A helical tryptophan lay at the heart of this site on a helix-turn-helix protein, met by loops from both chains of an antibody Fv.

Target sequence: MTSKELIKTLMTEHDITNAEMAKTLGITQAALWDRLNPKKSDNTTVAKLGDMLSVMGYKIMVVPDETPIPEGGYEVGQTDMVG

Starting Fv: VH: EVQLVESGGGLVQPGGSLRLSCAASGFTFSNSDMNWVRQAPGKGLEWVGEIFSAKDSYTTHYAESVKGRFTISRDDSKNSLYLQMNSLKTEDTAVYYCARLGPSDSEEYDEDANLSPWGQGTTVTVSS VL: DIVMTQTPLSLSVTPGQPASISCKSSQSVELAPGLAYLNWVLQKPGQSPQRLIYEGSERDSGVPDRFSGSGSGTDFTLKISRVEAEDVGVYYCMQQYSDDTFGQGTKLEIK

Modelled complex:
């Protein structure tokens, strides 16, 4: 799951609008529109992803690879190089 | 003042080539995604393609009707957008506009972030 | 490609009366609630196109508040609460969710 796919999923599940997200982040709706643009590569920084996730009550954790995903948690992959 | 000015239009025979240019001023071109849009005589608007800024690796996308024949490029040092048109067909006859259709790629404050300028267009006629 | 279908294709309105233009897409152009990749563009006679509405509902700077955009998912509407003579032209919806596409256009005329 990419960063943009995760944010899309969580905003839909929590009924968080673009306007509400942008306001809480202190950015414009246009800036968020471009950050989430489906035509663009998923190059979201860890800081920006963390900020968006925190609006919805999520945090980023770094754990050993063998650690199970907790219930209600998500695994975020980097760019998938498998074509 | 925000401006986009197209040039390079003209009359060309089918199978020929033509290169259009678009000069930008009054906004930060280098962090703008840029587009070509055309309008055949008496017809509606048709998107031709786009080129993203350096932030998105200058990625290009094209309408199916022009893919493989047209190439979009840009030179940020000259605030210029280009459209190379090869293997031209009569159905490519149109007014060609350059435009910024989306917001700035910069997330930092920019009073010009959400401008959507269009040029006045340049006419391409493809006929025998 | 996402197909954009506008209705009506032509509209004749008495000055001061409202107008409404529908735009339907073949797939959703809304990524998340309130995050629509949809614009409305006006081309006045003899002029270059100009954007009126972005993100489905946001007015561009300098656009009168008699213009409003609404809708979600695949269904969007442009409304003009009181049509004026200067509103004459062709109105296009367009999407930027995938390779951009325009609707066929709606020609607005004064009756």
């Amino acid at each position: 799951m990419t960063s943009k796919e995760l944010i899309k999923t969580l905003m839909t599940e929590h009924d968080i609008t673009n306007a509400e997200m942008a306001k809480t982040l202190g950015i414009t709706q246009a800036a968020l529109w471009d950050r989430l643009n489906p035509k663009k590569s998923d190059n979201t920084t860890v800081a920006k992803l963390g900020d968006m996730l925190s609006v919805m009550g999520y945090k980023i954790m770094v754990v050993p690879d063998e650690t199970p995903i907790p219930e209600g948690g998500y695994e975020v992959g980097q760019t998938d190089m498998v074509g | 003042e925000v401006q986009l000015v197209e040039s390079g239009g003209g009359l060309v025979q089918p199978g020929g080539s033509l290169r259009l240019s678009c000069a930008a001023s009054g906004f930060t071109f280098s962090n703008s995604d840029m587009n070509w849009v055309r309008q055949a005589p008496g017809k509606g608007l048709e998107w031709v393609g786009e080129i993203f800024s350096a932030k998105d690796s200058y990625t290009t996308h094209y309408a199916e009707s022009v893919k493989g024949r047209f190439t979009i490029s840009r030179d940020d040092s000259k605030n210029s957008l280009y459209l190379q048109m090869n293997s031209l067909k009569t159905e490519d006859t149109a007014v060609y506009y350059c435009a910024r259709l989306g917001p700035s790629d910069s997330e930092e404050y920019d009073e010009d972030a959400n401008l959507s300028p269009w040029g006045q267009g340049t006419t391409v006629t493809v006929s025998s | 490609d996402i197909v954009m279908t506008q209705t009506p294709l032509s509209l004749s309105v008495t000055p001061g009366q409202p107008a409404s233009i529908s735009c339907k897409s073949s797939q959703s152009v809304e990524l998340a609630p309130g995050l629509a990749y949809l614009n409305w563009v006006l081309q006045k006679p003899g002029q270059s196109p100009q954007r009126l509405i972005y993100e489905g509902s946001e007015r561009d700077s300098g656009v009168p508040d008699r213009f409003s955009g609404s809708g979600s998912g695949t269904d969007f509407t442009l409304k003009i609460s009181r049509v004026e003579a200067e509103d004459v032209g062709v109105y296009y919806c367009m999407q930027q969710y995938s390779d951009d596409t325009f609707g066929q256009g709606t020609k607005l005329e004064i009756k």

All structures and binding effects described here were computed, not measured. Numbering is sequential along each chain; binder residues are marked VH or VL, and unmarked residues belong to the target. Around the tryptophan, W33, the site offered nonpolar surface at M11, A30, L36 and P38, an acidic D34, and the basic R35, K39, K40 and K48. Each mutant was compared with its parent, the best design up to that point, which at first was the starting Fv.

VL L35R replaced a CDR-L1 leucine that rested against N18, W33 and L36. The mutant came out far behind in the prediction. No reliable binding pose emerged, plausibly because a long, charged side chain was a poor match for this largely nonpolar spot.

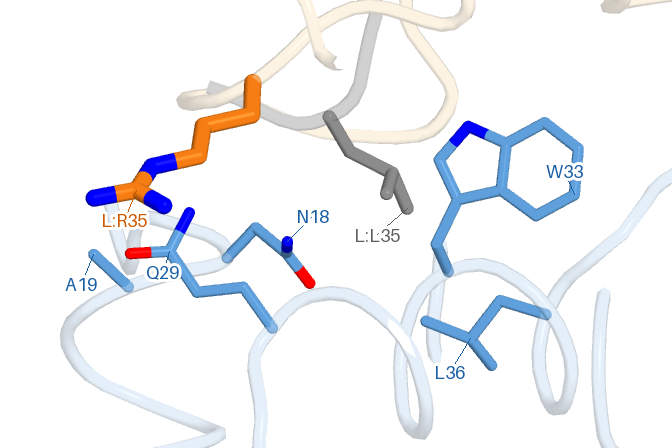
VL L35R laid onto the parent's pose near N18, W33 and L36, with the old side chain gray, the new one orange and target residues blue. Only one of the repeated predictions is pictured each time, with dashes for its possible hydrogen bonds; the discussion ignores those that don't recur across predictions.

VH E107D was combined with VL A32G/P33L/Q96D. The glutamate had formed salt bridges with R35 and K48, the alanine had touched M11, and the glutamine W33. The proline had fitted against T12, I16 and T17, with a backbone hydrogen bond to N18. The predicted effect was negative. The shorter VH D107 reached only K48, VL G32 lost M11, and VL L33 met D15 in place of the proline's partners, while VL D96 stayed against W33. Any of these changes could have contributed.

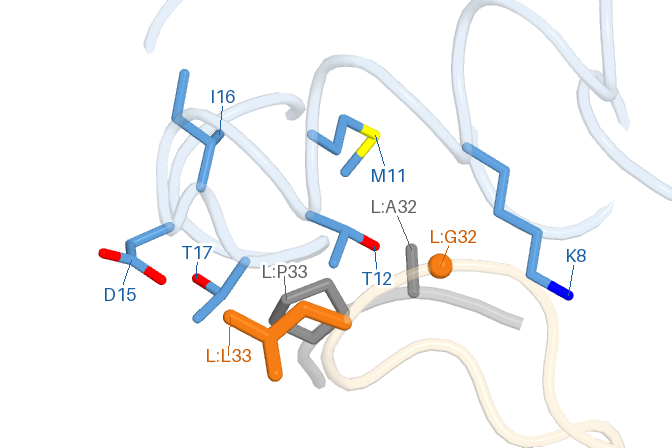
VL A32G/P33L beside M11, T12, D15, I16 and T17.

VH N114Y and VL S98D changed residues that only grazed A30 and K39, respectively. The prediction put this mutant about level with the parent, and it was not kept. The tyrosine lay against A30 and hydrogen-bonded to its backbone, while the aspartate stayed peripheral. Losses elsewhere may have offset that gain: the salt bridge from VH D105 to K40, and hydrogen bonds from VL A36 to W33 and VL Y37 to L36.

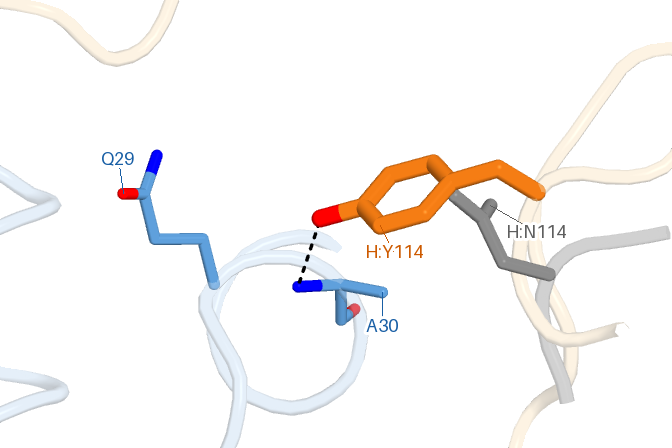
VH N114Y with Q29 and A30.

In VH P103L/S106I with VL L31Y/S98D, the old proline had contacted A30 and W33, and the old leucine K8 and L36; neither serine had much hold on the target. This mutant came out ahead in the prediction and became the parent. VL Y31 spanned K4, K8 and P38, with hydrogen bonds to both lysines, including the backbone of K4. VH L103 kept the proline's partners, and the other two positions remained marginal. The tyrosine's greater reach and its hydroxyl offered the most visible explanation, although no substitution was isolated.

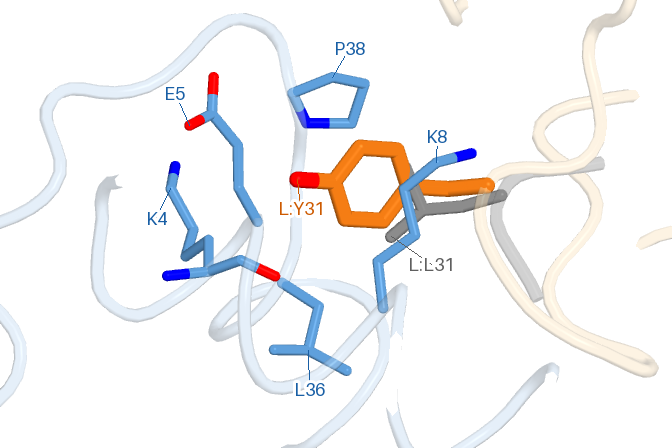
VL L31Y among K4, K8, L36 and P38.

VH L103F/S104T and VL E30D/Y97N altered the leucine on A30 and W33, the tyrosine on P38, a serine skimming A30, A31 and D34, and a glutamate at the edge of K8. Their predicted effect was strongly negative, and the complex could not be modelled with confidence. Crowding by the phenylalanine or loss of the ring against P38 might have been responsible.

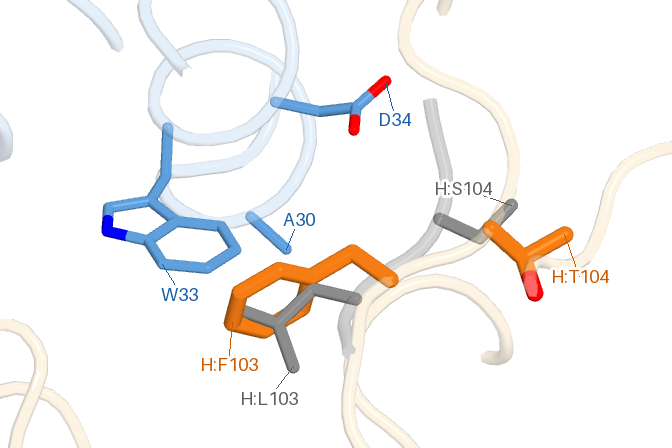
VH L103F/S104T near A30, W33 and D34.

VL Y31L/A32I/E58D/D98S reversed two inherited substitutions, removing the tyrosine on K4, K8 and P38 and the aspartate near K39. It also changed the alanine on M11 and a glutamate that brushed Q29. The mutant fell far behind in the prediction. VL L31 returned to K8 and L36 without the tyrosine's hydrogen bonds, and VL D58 bonded to Q29. VL I32 touched K8 and M11, but neighboring VL P33 lost M11, T12 and I16. Both the missing tyrosine and displacement of the loop by isoleucine were plausible causes.

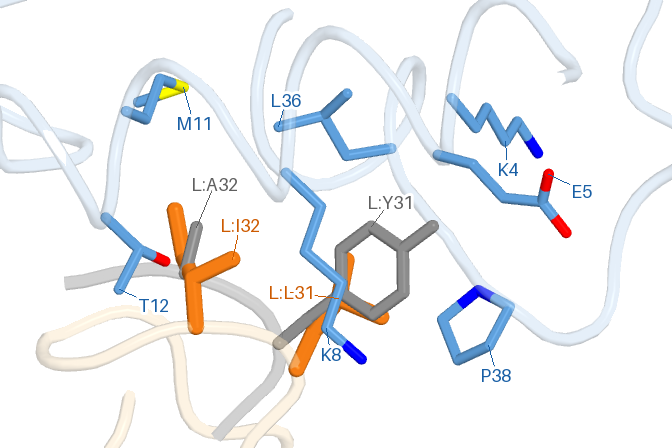
VL Y31L/A32I with K4, K8, M11, T12, L36 and P38.

VH S104A removed the hydroxyl from a serine in glancing contact with A30, A31 and D34. The predicted effect was neutral, so the parent stood. Alanine sat just as loosely, suggesting that the hydroxyl contributed little.

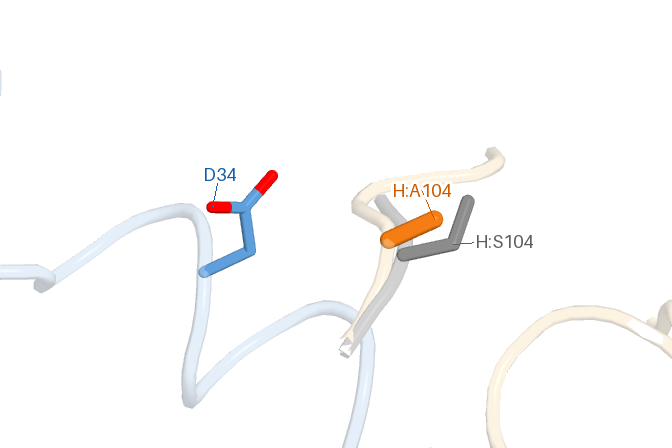
VH S104A next to D34.

VL Y31H/Y37I replaced two CDR-L1 tyrosines. The first had engaged K4, K8 and P38; the second had lain against W33, N37 and P38 and hydrogen-bonded to the backbone of W33, L36 and N37. In the prediction the mutant came out far behind, with no dependable pose. Isoleucine could supply neither the ring nor the hydroxyl of VL Y37, a likely cost, though the histidine may have added to it.

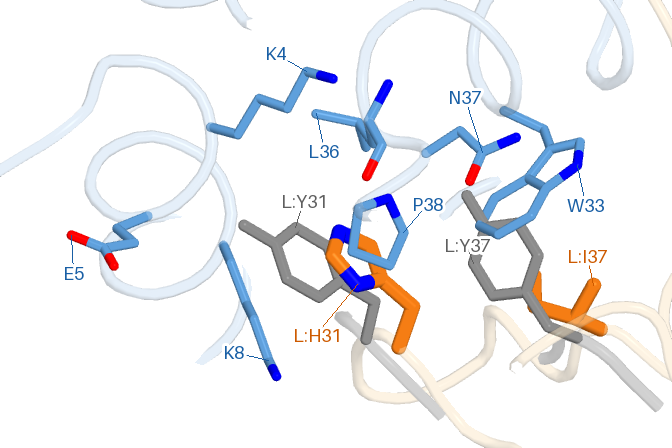
VL Y31H/Y37I alongside K4, K8, W33, L36, N37 and P38.

VH F52D put an acid in place of the CDR-H2 phenylalanine that leaned on K39 and K40. The predicted effect was large and negative, leaving the binding pose uncertain. The ring had probably covered the hydrocarbon stems of these lysines, which aspartate could not do, and their charges already had partners in VH D33, VH E50, VH D56 and VL D100.

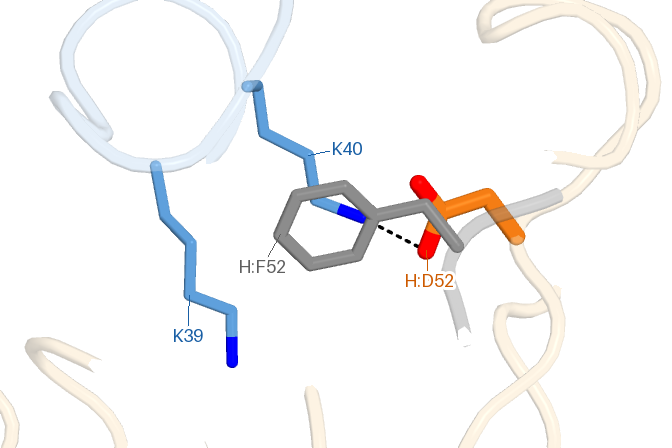
VH F52D beside K39 and K40.

VH L103F with VL Y37L changed the leucine on A30 and W33 and the tyrosine that engaged W33 and the stretch from L36 to P38. The pair came out far behind in the prediction and gave no trustworthy pose. Leucine, like isoleucine, could not reproduce the tyrosine's side-chain hydrogen bonds, but the added bulk at VH 103 was also a possible cause.

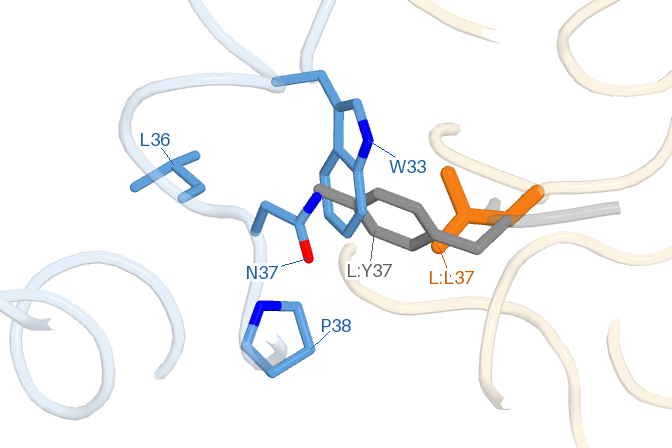
VL Y37L with W33, L36, N37 and P38.

VH D105S and VL Q96L replaced a CDR-H3 aspartate, which touched D34 and made a backbone hydrogen bond to it, and the CDR-L3 glutamine against W33. The predicted effect was positive, and both substitutions were carried forward. Serine stayed against D34 without setting two negative charges side by side, while leucine gave W33 a nonpolar neighbor. Either change, or both, could have supplied the gain.

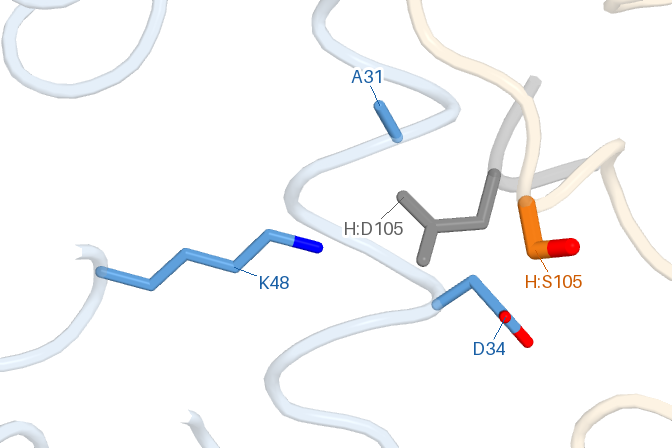
VH D105S near A31, D34 and K48.

VH L103F/E107D was joined with VL P33L/L35F. In this parent, VH L103 touched A30 and W33, and VH E107 touched A31 and paired with R35. VL P33 covered M11, T12, I16 and T17 and bonded to N18, while VL L35 met N18, W33 and L36. The prediction placed the mutant far behind. VH F103 kept its partners, but VH D107 had no stable contact, VL L33 retained only M11, and VL F35 lost L36. Nearby CDR-L1 contacts also disappeared, suggesting that the larger residues had unseated the loop. New contacts from VH E108 to I27 and T28 evidently did not compensate.

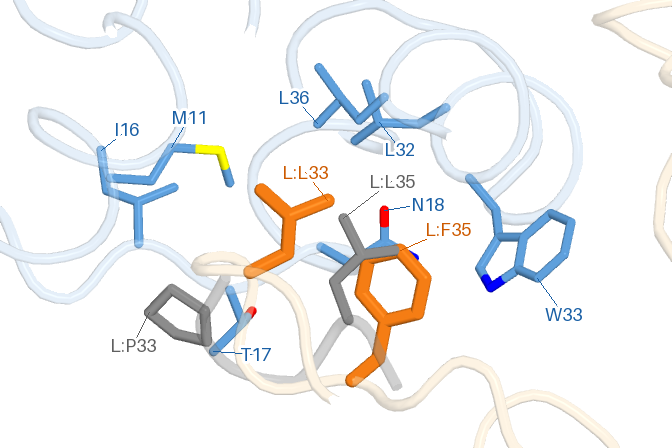
VL P33L/L35F among M11, I16, T17, N18, W33 and L36.

VL Y97M exchanged the CDR-L3 tyrosine on P38 for methionine. Predicted binding was essentially unchanged, and the tyrosine was retained. Methionine also covered P38, so nonpolar contact seemed sufficient here, although VL Y31 lost its hydrogen bond to K4.

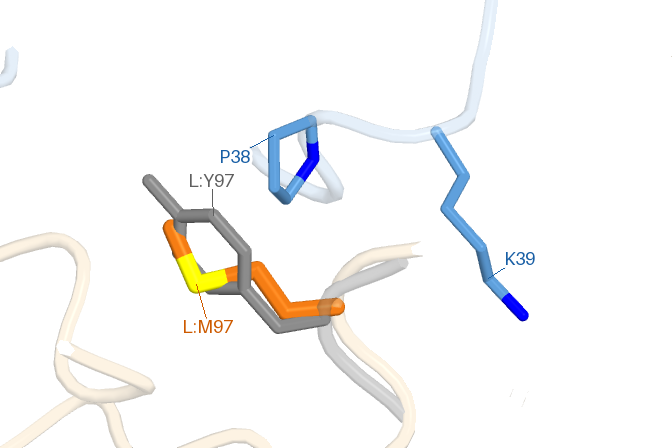
VL Y97M beside P38 and K39.

VL L35Y placed an aromatic ring where leucine had nestled among N18, W33 and L36. The predicted effect was severely negative, and no credible pose was found. Together with the arginine mutant, this suggested a space suited to leucine, with little tolerance for larger or more polar side chains.

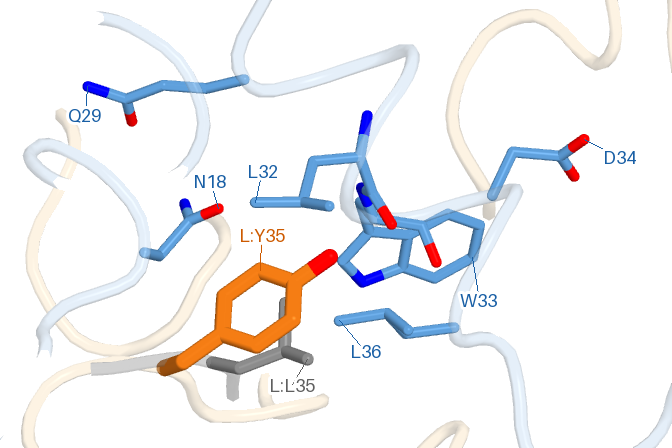
VL L35Y with N18, Q29, L32, W33 and L36.

VH N114Y, now on its own, replaced the CDR-H3 asparagine that scarcely reached A30. It came out ahead in the prediction and was adopted. The tyrosine again contacted A30 and bonded to its backbone, but this time it also covered T28, and VL E58 gained a hydrogen bond to Q29. The losses seen in the earlier pairing with VL S98D did not recur. Since this parent carried that aspartate too, the other accumulated substitutions may have let the ring fit more easily.

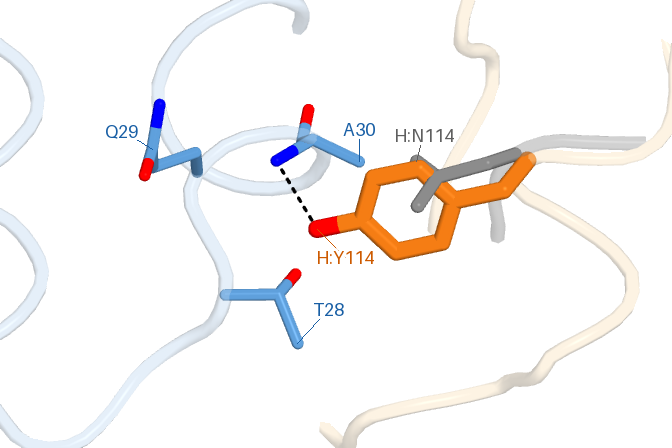
VH N114Y alongside T28, Q29 and A30.

VH Y109S and VL Y37H replaced, respectively, a tyrosine lightly touching T28 and the tyrosine bonded to the backbone of W33, L36 and N37. The predicted effect was strongly negative. Histidine still lay against W33, N37 and P38 and bonded to W33, but the bonds to L36 and N37 were gone, as were those from VL Y31 to K8 and from VL E55 and VL E58 to Q29. VH S109 remained peripheral, making the histidine the likelier, though unproven, cause.

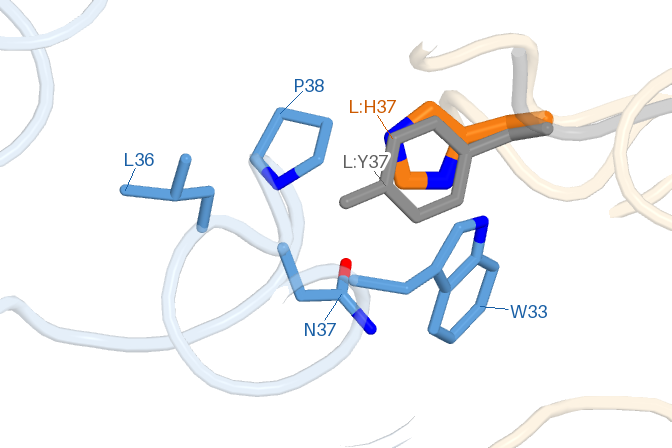
VL Y37H near W33, L36, N37 and P38.

The best design overall carried VH P103L/D105S/S106I/N114Y and VL L31Y/Q96L/S98D. It came out far ahead of the starting Fv in the prediction, with a confidently modelled interface.

Final Fv: VH: EVQLVESGGGLVQPGGSLRLSCAASGFTFSNSDMNWVRQAPGKGLEWVGEIFSAKDSYTTHYAESVKGRFTISRDDSKNSLYLQMNSLKTEDTAVYYCARLGLSSIEEYDEDAYLSPWGQGTTVTVSS VL: DIVMTQTPLSLSVTPGQPASISCKSSQSVEYAPGLAYLNWVLQKPGQSPQRLIYEGSERDSGVPDRFSGSGSGTDFTLKISRVEAEDVGVYYCMQLYDDDTFGQGTKLEIK

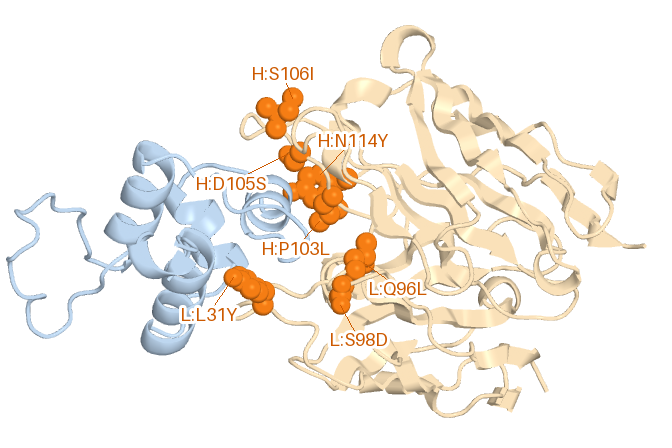
The whole final complex, with the target pale blue, the binder pale orange and side chains that differ from the start as orange spheres.

The predictions favored a close-fitting, mostly nonpolar surround for W33, built from leucines at VL 35, VL 96 and VH 103, with VL Y37 also bonding to the target backbone. Single substitutions gave the clearest support to leucine at VL 35, phenylalanine at VH 52 against K39 and K40, and tyrosine at VH 114 over T28 and A30, though that last gain depended on context. Combined substitutions pointed less firmly to tyrosines at VL 31 and VL 37, alanine and proline at VL 32 and VL 33, an uncharged VH 105 beside D34, and a glutamate at VH 107 long enough to reach R35 and K48. VL 97 tolerated methionine, and VH 104 alanine. The predictions argued against arginine or aromatic bulk at VL 35 and against trading the VH 52 ring for an acid. Every mutant that replaced VL Y37 or VL P33, shortened VH E107, or put phenylalanine at VH 103 also came out behind, although none of those changes was examined alone.